A binder at this site faces mixed chemistry: helices where oily side chains sit among charged ones, next to a strand whose backbone offers hydrogen bonds. The target is a bacterial RelE/ParE family toxin from a type II toxin-antitoxin system, and the binder is a nanobody. Every structure and binding effect here is computed, with none measured.

Target: MTGSMQIAFLETAQGELDGAIEYYNRERHSLGDEFLIEVLRALDRIAAFPEAWPQFSTRTRRCLLKRFPYGIIYQYSGNSILVIAVAHLHRKPDYWKRRHRV

Starting nanobody: QVQLAETGGGLVQPGGARTLSCAASESIFNFQLLGWYRQAPGKPRELVAEIFPGDVTNYGDSLKGRFTISRDNAANTVNLQMNNLAPEDTALYYCNAMRLRGGIFTAYWGQGTQVTVSS

Structure prediction before any mutation:
């Protein structure tokens, strides 16, 4: 018997992830793959412990990556987790606030 | 729905070897990360080995040199070869697969297969 868990991305957050992967791959061979791996591991921890990360706004929490200047901004409500942004730490702090009213 | 099935566990003597196999219900090339984790009683689950596209691998800190992860494309399995087993390797071993597709991250886990190294 097996189990699974899911985290959804807003389309704009997926675009941010894809863009970051592409940027790092241009900077150094396979660096974008390393970025993606760290993101996947962070998502696995978020799914296992969705309330372990500090609140970032009223309805969001932020998981900071260690090796890369990015945070995963997500909402946790009921049984679901939604990634609102994959945000470079040097962008304006609230550029994502109009995404998804929840 | 993706299913992961582990086989190859059981009793083994110290110094022995064992190969664990994880069969997936769909192509293993559909996943960005495949791996093995283990959990001993009273301890947190820990990474044993992982493999991603291009056959790049990573191992838990104490396990490199004794354990080898690989893909068997013909069998559609992810295998863990374990050598020189010791009682501290006794644990429930889990297969894990991670996919990000169409804006959805999904992590899949098998039920686990028990490896017991006699003392």
């Amino acid at each position: 018997m097996t189990g699974s868990m899911q985290i959804a991305f807003l389309e704009t957050a997926q675009g941010e992830l894809d863009g970051a992967i592409e940027y790092y791959n241009r900077e150094r061979h396979s660096l974008g793959d390393e970025f993606l791996i760290e993101v996947l591991r962070a998502l696995d921890r978020i799914a296992a412990f969705p309330e372990a990360w500090p609140q970032f706004s009223t309805r969001t929490r932020r998981c900071l990556l260690k090796r890369f200047p990015y945070g995963i901004i997500y909402q946790y409500s009921g049984n679901s987790i939604l990634v609102i942004a994959v945000a470079h730490l040097h962008r304006k702090p609230d550029y994502w606030k109009r995404r998804h009213r929840v | 729905q993706v299913q992961l099935a582990e086989t190859g566990g059981g009793l083994v003597q110290p110094g022995g070897a064992r190969t664990l196999s994880c069969a997936a219900s769909e192509s293993i090339f559909n996943f960005q990360l495949l791996g093995w984790y283990r959990q001993a009683p009273g301890k947190p689950r820990e990474l044993v080995a992982e493999i991603f596209p291009g056959d790049v691998t990573n191992y838990g800190d104490s396990l490199k040199g004794r354990f080898t992860i690989s893909r068997d494309n013909a069998a559609n399995t992810v295998n863990l070869q374990m050598n020189n087993l010791a009682p501290e390797d006794t644990a429930l071993y889990y297969c894990n697969a991670m996919r990000l597709r169409g804006g959805i991250f999904t992590a899949y886990w098998g039920q686990g297969t028990q490896v017991t190294v006699s003392s």

Numbering is sequential along each chain, without an antibody scheme. Each round makes a substitution in the template, the best nanobody so far, and is compared with it.

## Round 1: E50I

Binder E50, in CDR2, forms a salt bridge with target R41. What happens with isoleucine there?

The substitution is expected to hurt greatly, and the nanobody can no longer be placed reliably. Isoleucine probably leaves the arginine's charge without a partner.

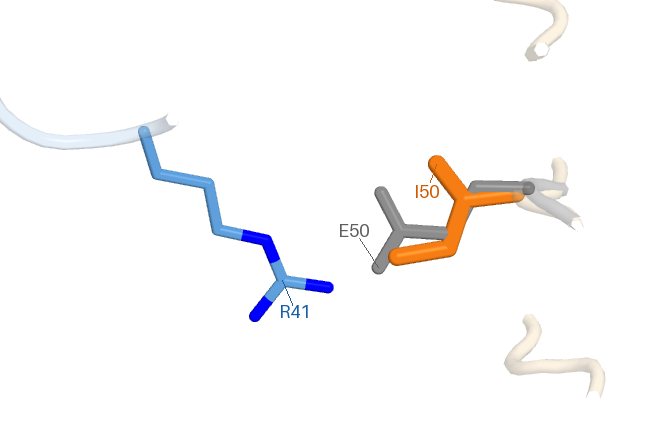
E50I near target R41, overlaid on the earlier pose, with the old side chain gray, the new one orange and target residues blue. Here and below, any dashes link polar atoms that lie close in one sampled model; the text counts only contacts that most of the models share.

## Round 2: T106P

In CDR3, T106 rests against target Q6. How does proline fare?

It is predicted to be strongly deleterious, leaving no dependable binding mode. The flanking binder residues, F105 and A107, pair their backbones with target I7 and M5, and proline likely distorts this strand-like stretch.

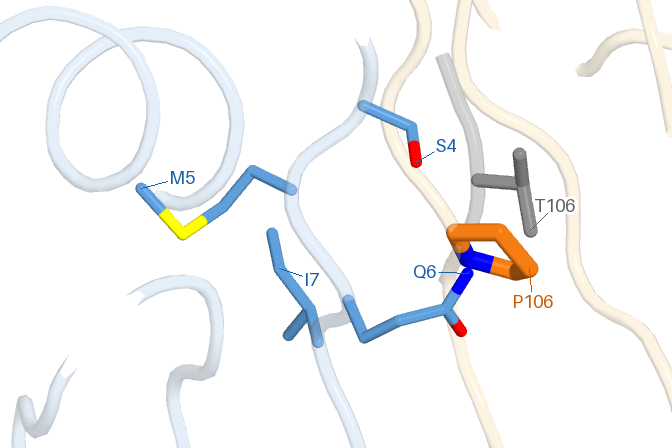
T106P with target S4, M5, Q6 and I7.

## Round 3: N58Y

N58, in CDR2, only grazes target R41. What does a large aromatic side chain change?

The predicted effect is neutral, so the template stands. Tyrosine brushes target E34, I37 and R41, apparently too lightly to matter.

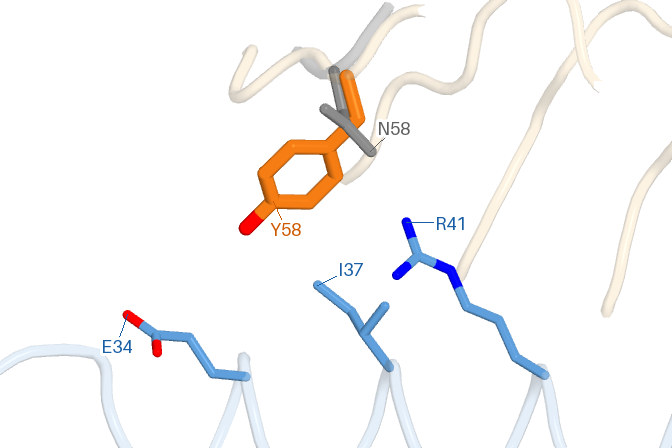
N58Y with target E34, I37 and R41.

## Round 4: I104P

CDR3 residue I104 lies against Q6 and A8 of the target strand. What follows from proline here?

Expect it to hurt badly. Proline makes no lasting contact, the nanobody shifts, and binder G103 loses its backbone bond to target F9. Binder E50 also leaves target R41 and approaches the like-charged D44. Lost packing and a constrained backbone may both contribute.

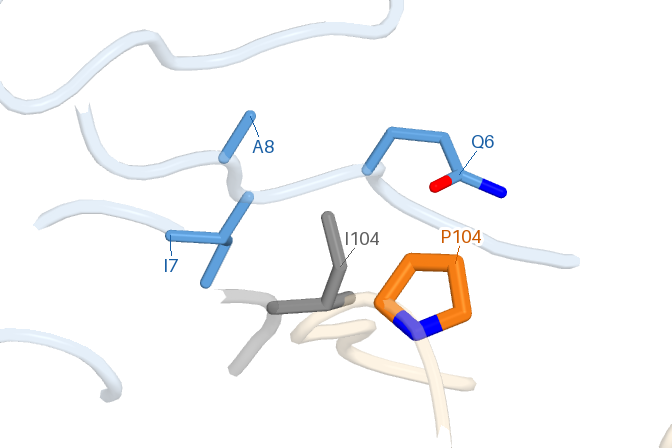
I104P with target Q6, I7 and A8.

## Round 5: A107F

A107, in CDR3, bonds to target M5 through its backbone. What if it becomes phenylalanine?

This is predicted to be beneficial, and A107F enters the template. The backbone bond survives, while the ring meets target M5, I7, L43, D44 and A47, probably filling a largely hydrophobic space between strand and helix. The nanobody repositions, giving up the G103 bond to target F9, while its framework Y37 gains a hydrogen bond to target D44 and contact with A48.

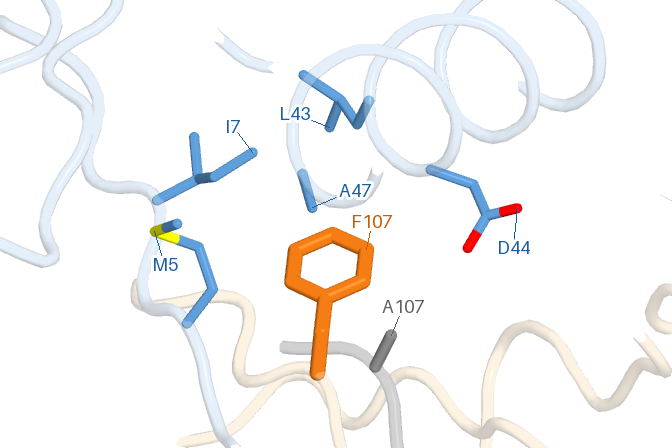
A107F with target M5, I7, L43, D44 and A47.

## Round 6: F105L

Binder F105 now contacts target F9, L40 and L43, and its backbone bonds to I7. How does leucine compare?

Leucine is expected to hurt considerably. It retains the backbone bond and L43 but loses F9 and L40, suggesting that a smaller aliphatic side chain cannot span this patch.

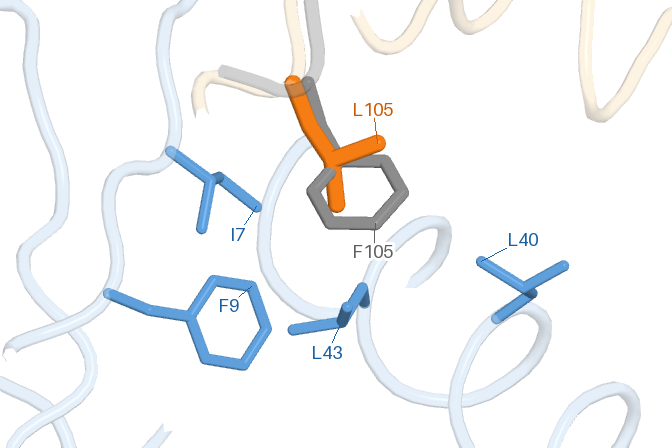
F105L with target I7, F9, L40 and L43.

## Round 7: Y108L

Y108, in CDR3, sits against target S4. What does leucine do here?

The prediction is strongly deleterious. Leucine still touches S4, but the nanobody moves, separating binder Y37 from target D44 and A48, and binder L33 from D44. The tyrosine may help hold the binding orientation, although its own contact does not show how.

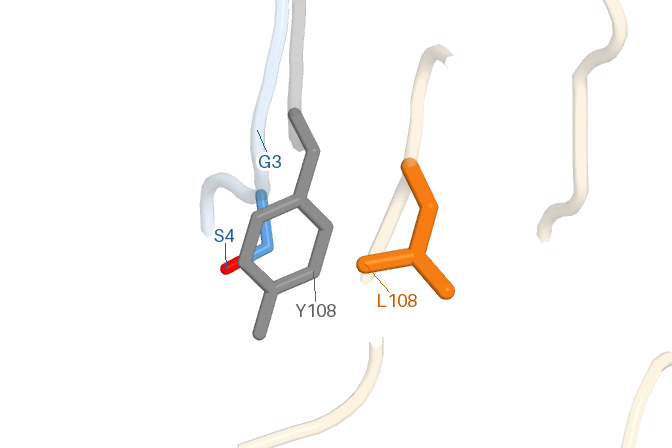
Y108L with target G3 and S4.

## Round 8: L33Y

L33, in CDR1, leans on target D44. What comes of placing tyrosine beside this acid?

The substitution is predicted to be neutral and is not kept. Tyrosine adds a hydrogen bond to D44, but binder N58 loses contact with target R41, and binder F107 with target M5. Gain and losses may cancel.

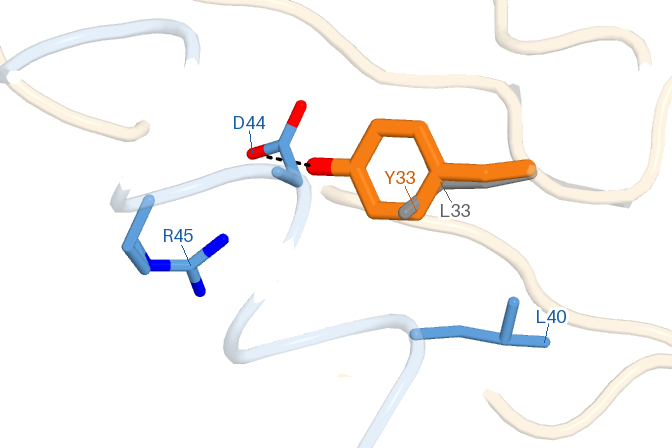
L33Y with target L40, D44 and R45.

## Round 9: F105Y

Binder F105 covers target F9, L40 and L43. What difference does a hydroxyl on its ring make?

It is expected to help, and F105Y joins A107F in the template. Tyrosine preserves these contacts and the backbone bond to target I7, while neighbouring I104 regains target A8. The ring presumably maintains the fit, but no new hydrogen bond explains the hydroxyl's advantage.

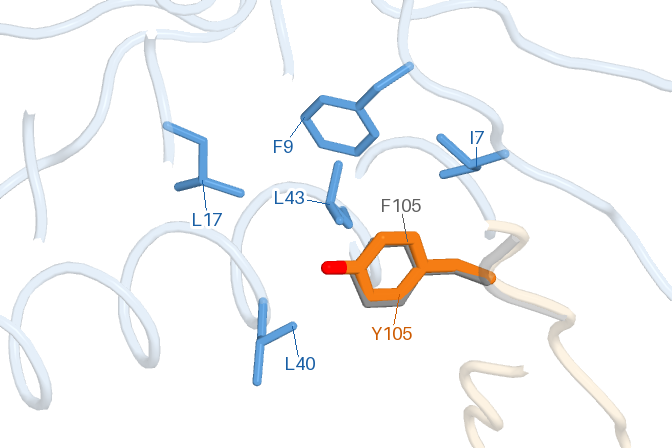
F105Y with target I7, F9, L17, L40 and L43.

## Round 10: V56S

V56, in CDR2, nestles against target I37. How does serine perform?

Serine is predicted to be deleterious. It scarcely reaches I37, and binder I104 loses target A8. A small polar group is probably a poor cover for the oily isoleucine.

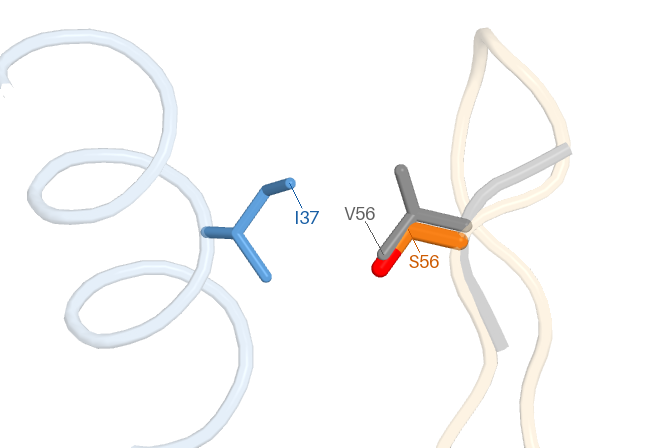
V56S with target I37.

## Round 11: F52L

CDR2 residue F52 spans target I37, L40 and R41. What happens when leucine replaces it?

A neutral effect is predicted, leaving the template unchanged. Leucine reaches the same residues, and binder P53 gains contact with target I37 and L40 as binder V56 and M98 lose those respective partners. Hydrophobic bulk seems sufficient here, unlike at position 105.

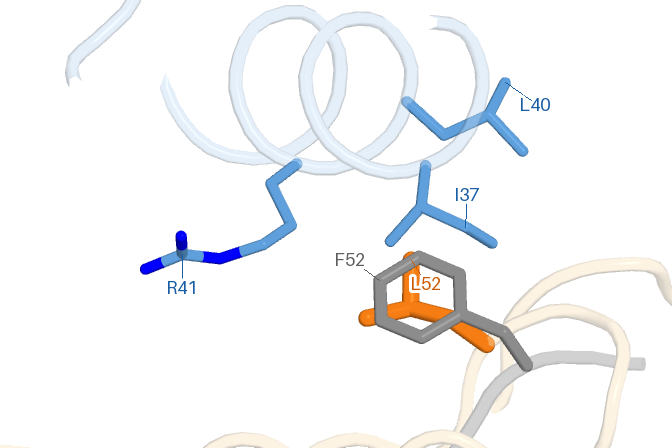
F52L with target I37, L40 and R41.

## Round 12: Y105E

Binder Y105 lies on target F9, L40 and L43. What is the effect of glutamate?

It is expected to hurt severely, and no credible placement emerges. The likely cause is that it removes the ring and forces a charge against nonpolar surface.

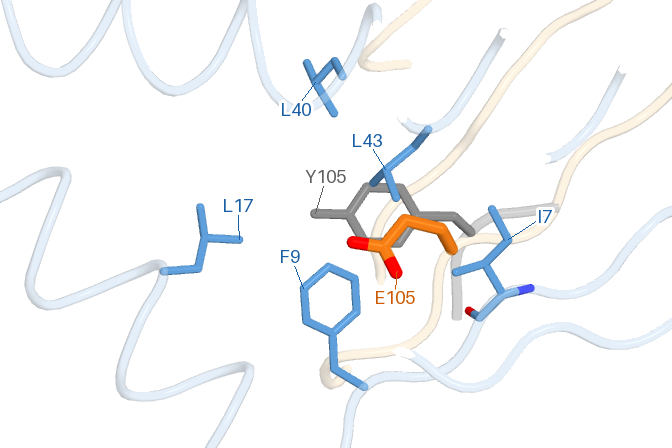
Y105E with target I7, F9, L17, L40 and L43.

## Round 13: I104E

Binder I104 touches polar Q6 and nonpolar A8 on the target. How does glutamate do here?

The substitution is predicted to be deleterious. Glutamate keeps Q6 but not A8, and binder F107 loses target M5. Isoleucine's branched, hydrophobic shape may suit this strand better.

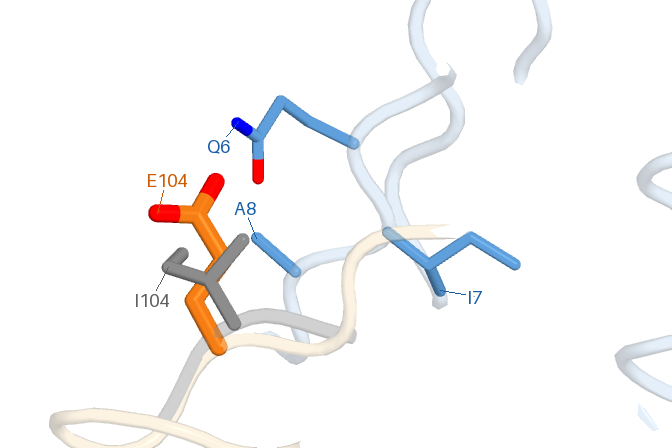
I104E with target Q6, I7 and A8.

## Round 14: F107W

Binder F107 sits among target M5, I7, L43, D44 and A47. What results from enlarging it to tryptophan?

A strongly deleterious effect is predicted. Tryptophan keeps the backbone bond and adds a hydrogen bond to D44, but no longer packs against M5, and binder Y105 loses target L40. The larger ring probably overfills the space.

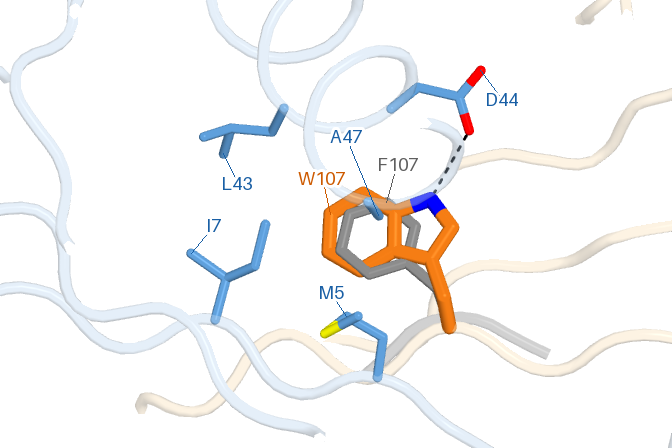
F107W with target M5, I7, L43, D44 and A47.

## Round 15: I104Q

Again binder I104 rests on target Q6 and A8. What about uncharged glutamine?

Glutamine is expected to hurt. It forms a hydrogen bond with Q6 but misses A8. Charge alone is therefore unlikely to explain the glutamate result, and with proline also unfavorable, isoleucine's shape and preference for strands look like the common factor.

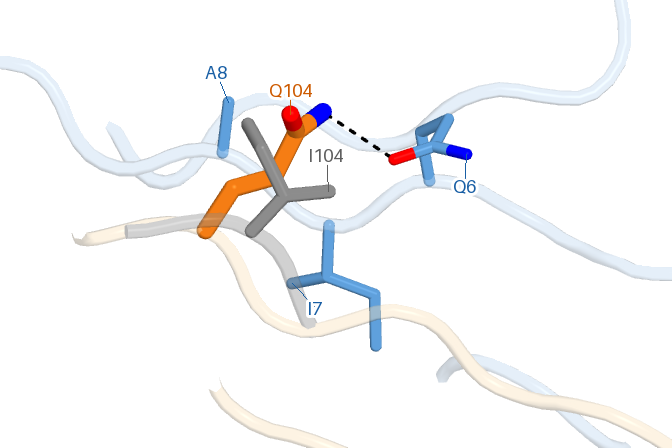
I104Q with target Q6, I7 and A8.

## Round 16: N96G

N96, at the base of CDR3, forms a hydrogen bond with target D44. What does removing its side chain do?

The change is predicted to be deleterious. Glycine has no stable target contact, binder Y37 loses target A48 and F49, and binder E50 loses its salt bridge, now with target R45. Asparagine probably both satisfies D44 and steadies the surrounding interface.

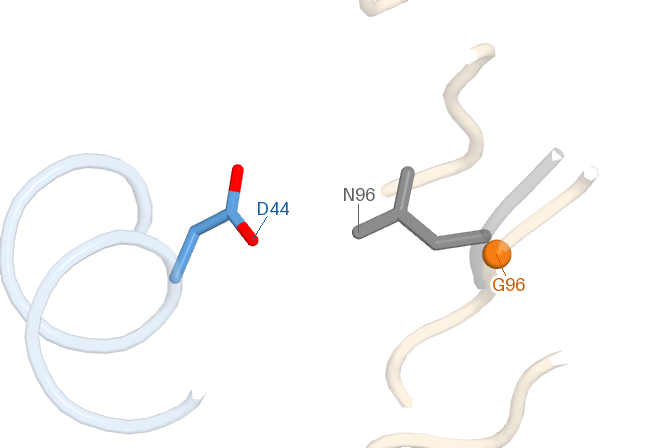
N96G with target D44.

## Round 17: L33Q

Binder L33 abuts target D44. How does glutamine compare?

This substitution is expected to help, and it enters the template. Glutamine still packs against D44, and binder M98 regains that contact, although binder I104 loses target A8. A flexible polar side chain may suit the acid better than leucine or bulky tyrosine, but it shows no hydrogen bond, so the reason remains uncertain.

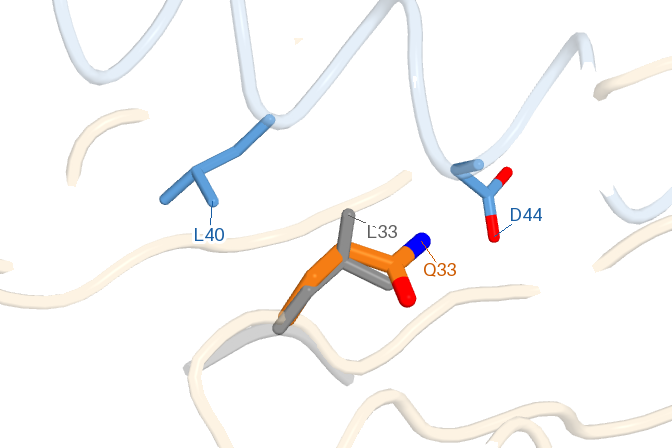
L33Q with target L40 and D44.

## What the target asks of a binder

The best design combines L33Q+F105Y+A107F. It is predicted to bind far better than the starting nanobody, with a confidently modelled interface.

Final nanobody: QVQLAETGGGLVQPGGARTLSCAASESIFNFQQLGWYRQAPGKPRELVAEIFPGDVTNYGDSLKGRFTISRDNAANTVNLQMNNLAPEDTALYYCNAMRLRGGIYTFYWGQGTQVTVSS

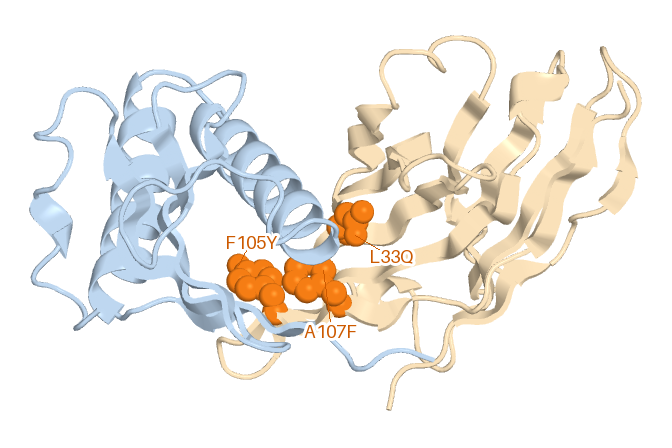
The final complex, with the target pale blue, the binder pale orange and side chains that differ from the start as orange spheres.

The predictions favor a CDR3 that pairs its backbone with target M5 and I7 and presents well-fitted aromatic rings. Binder position 105 prefers tyrosine, over target F9, L40 and L43, while 107 prefers phenylalanine, between the strand and target L43, D44 and A47. Isoleucine at 104 and tyrosine at 108 are worth retaining.

Along the helical face, they favor hydrophobic cover for target I37, from valine at binder position 56 and phenylalanine or leucine at 52. Target D44 suits polar neighbours, namely binder N96, Y37 and Q33, and binder E50 supplies an acid for a target arginine.

The predictions argue against proline at 104 or 106, glutamate or glutamine at 104, leucine or glutamate at 105, and tryptophan at 107. An added hydrogen bond is no guarantee of better predicted binding, especially when it costs nonpolar packing.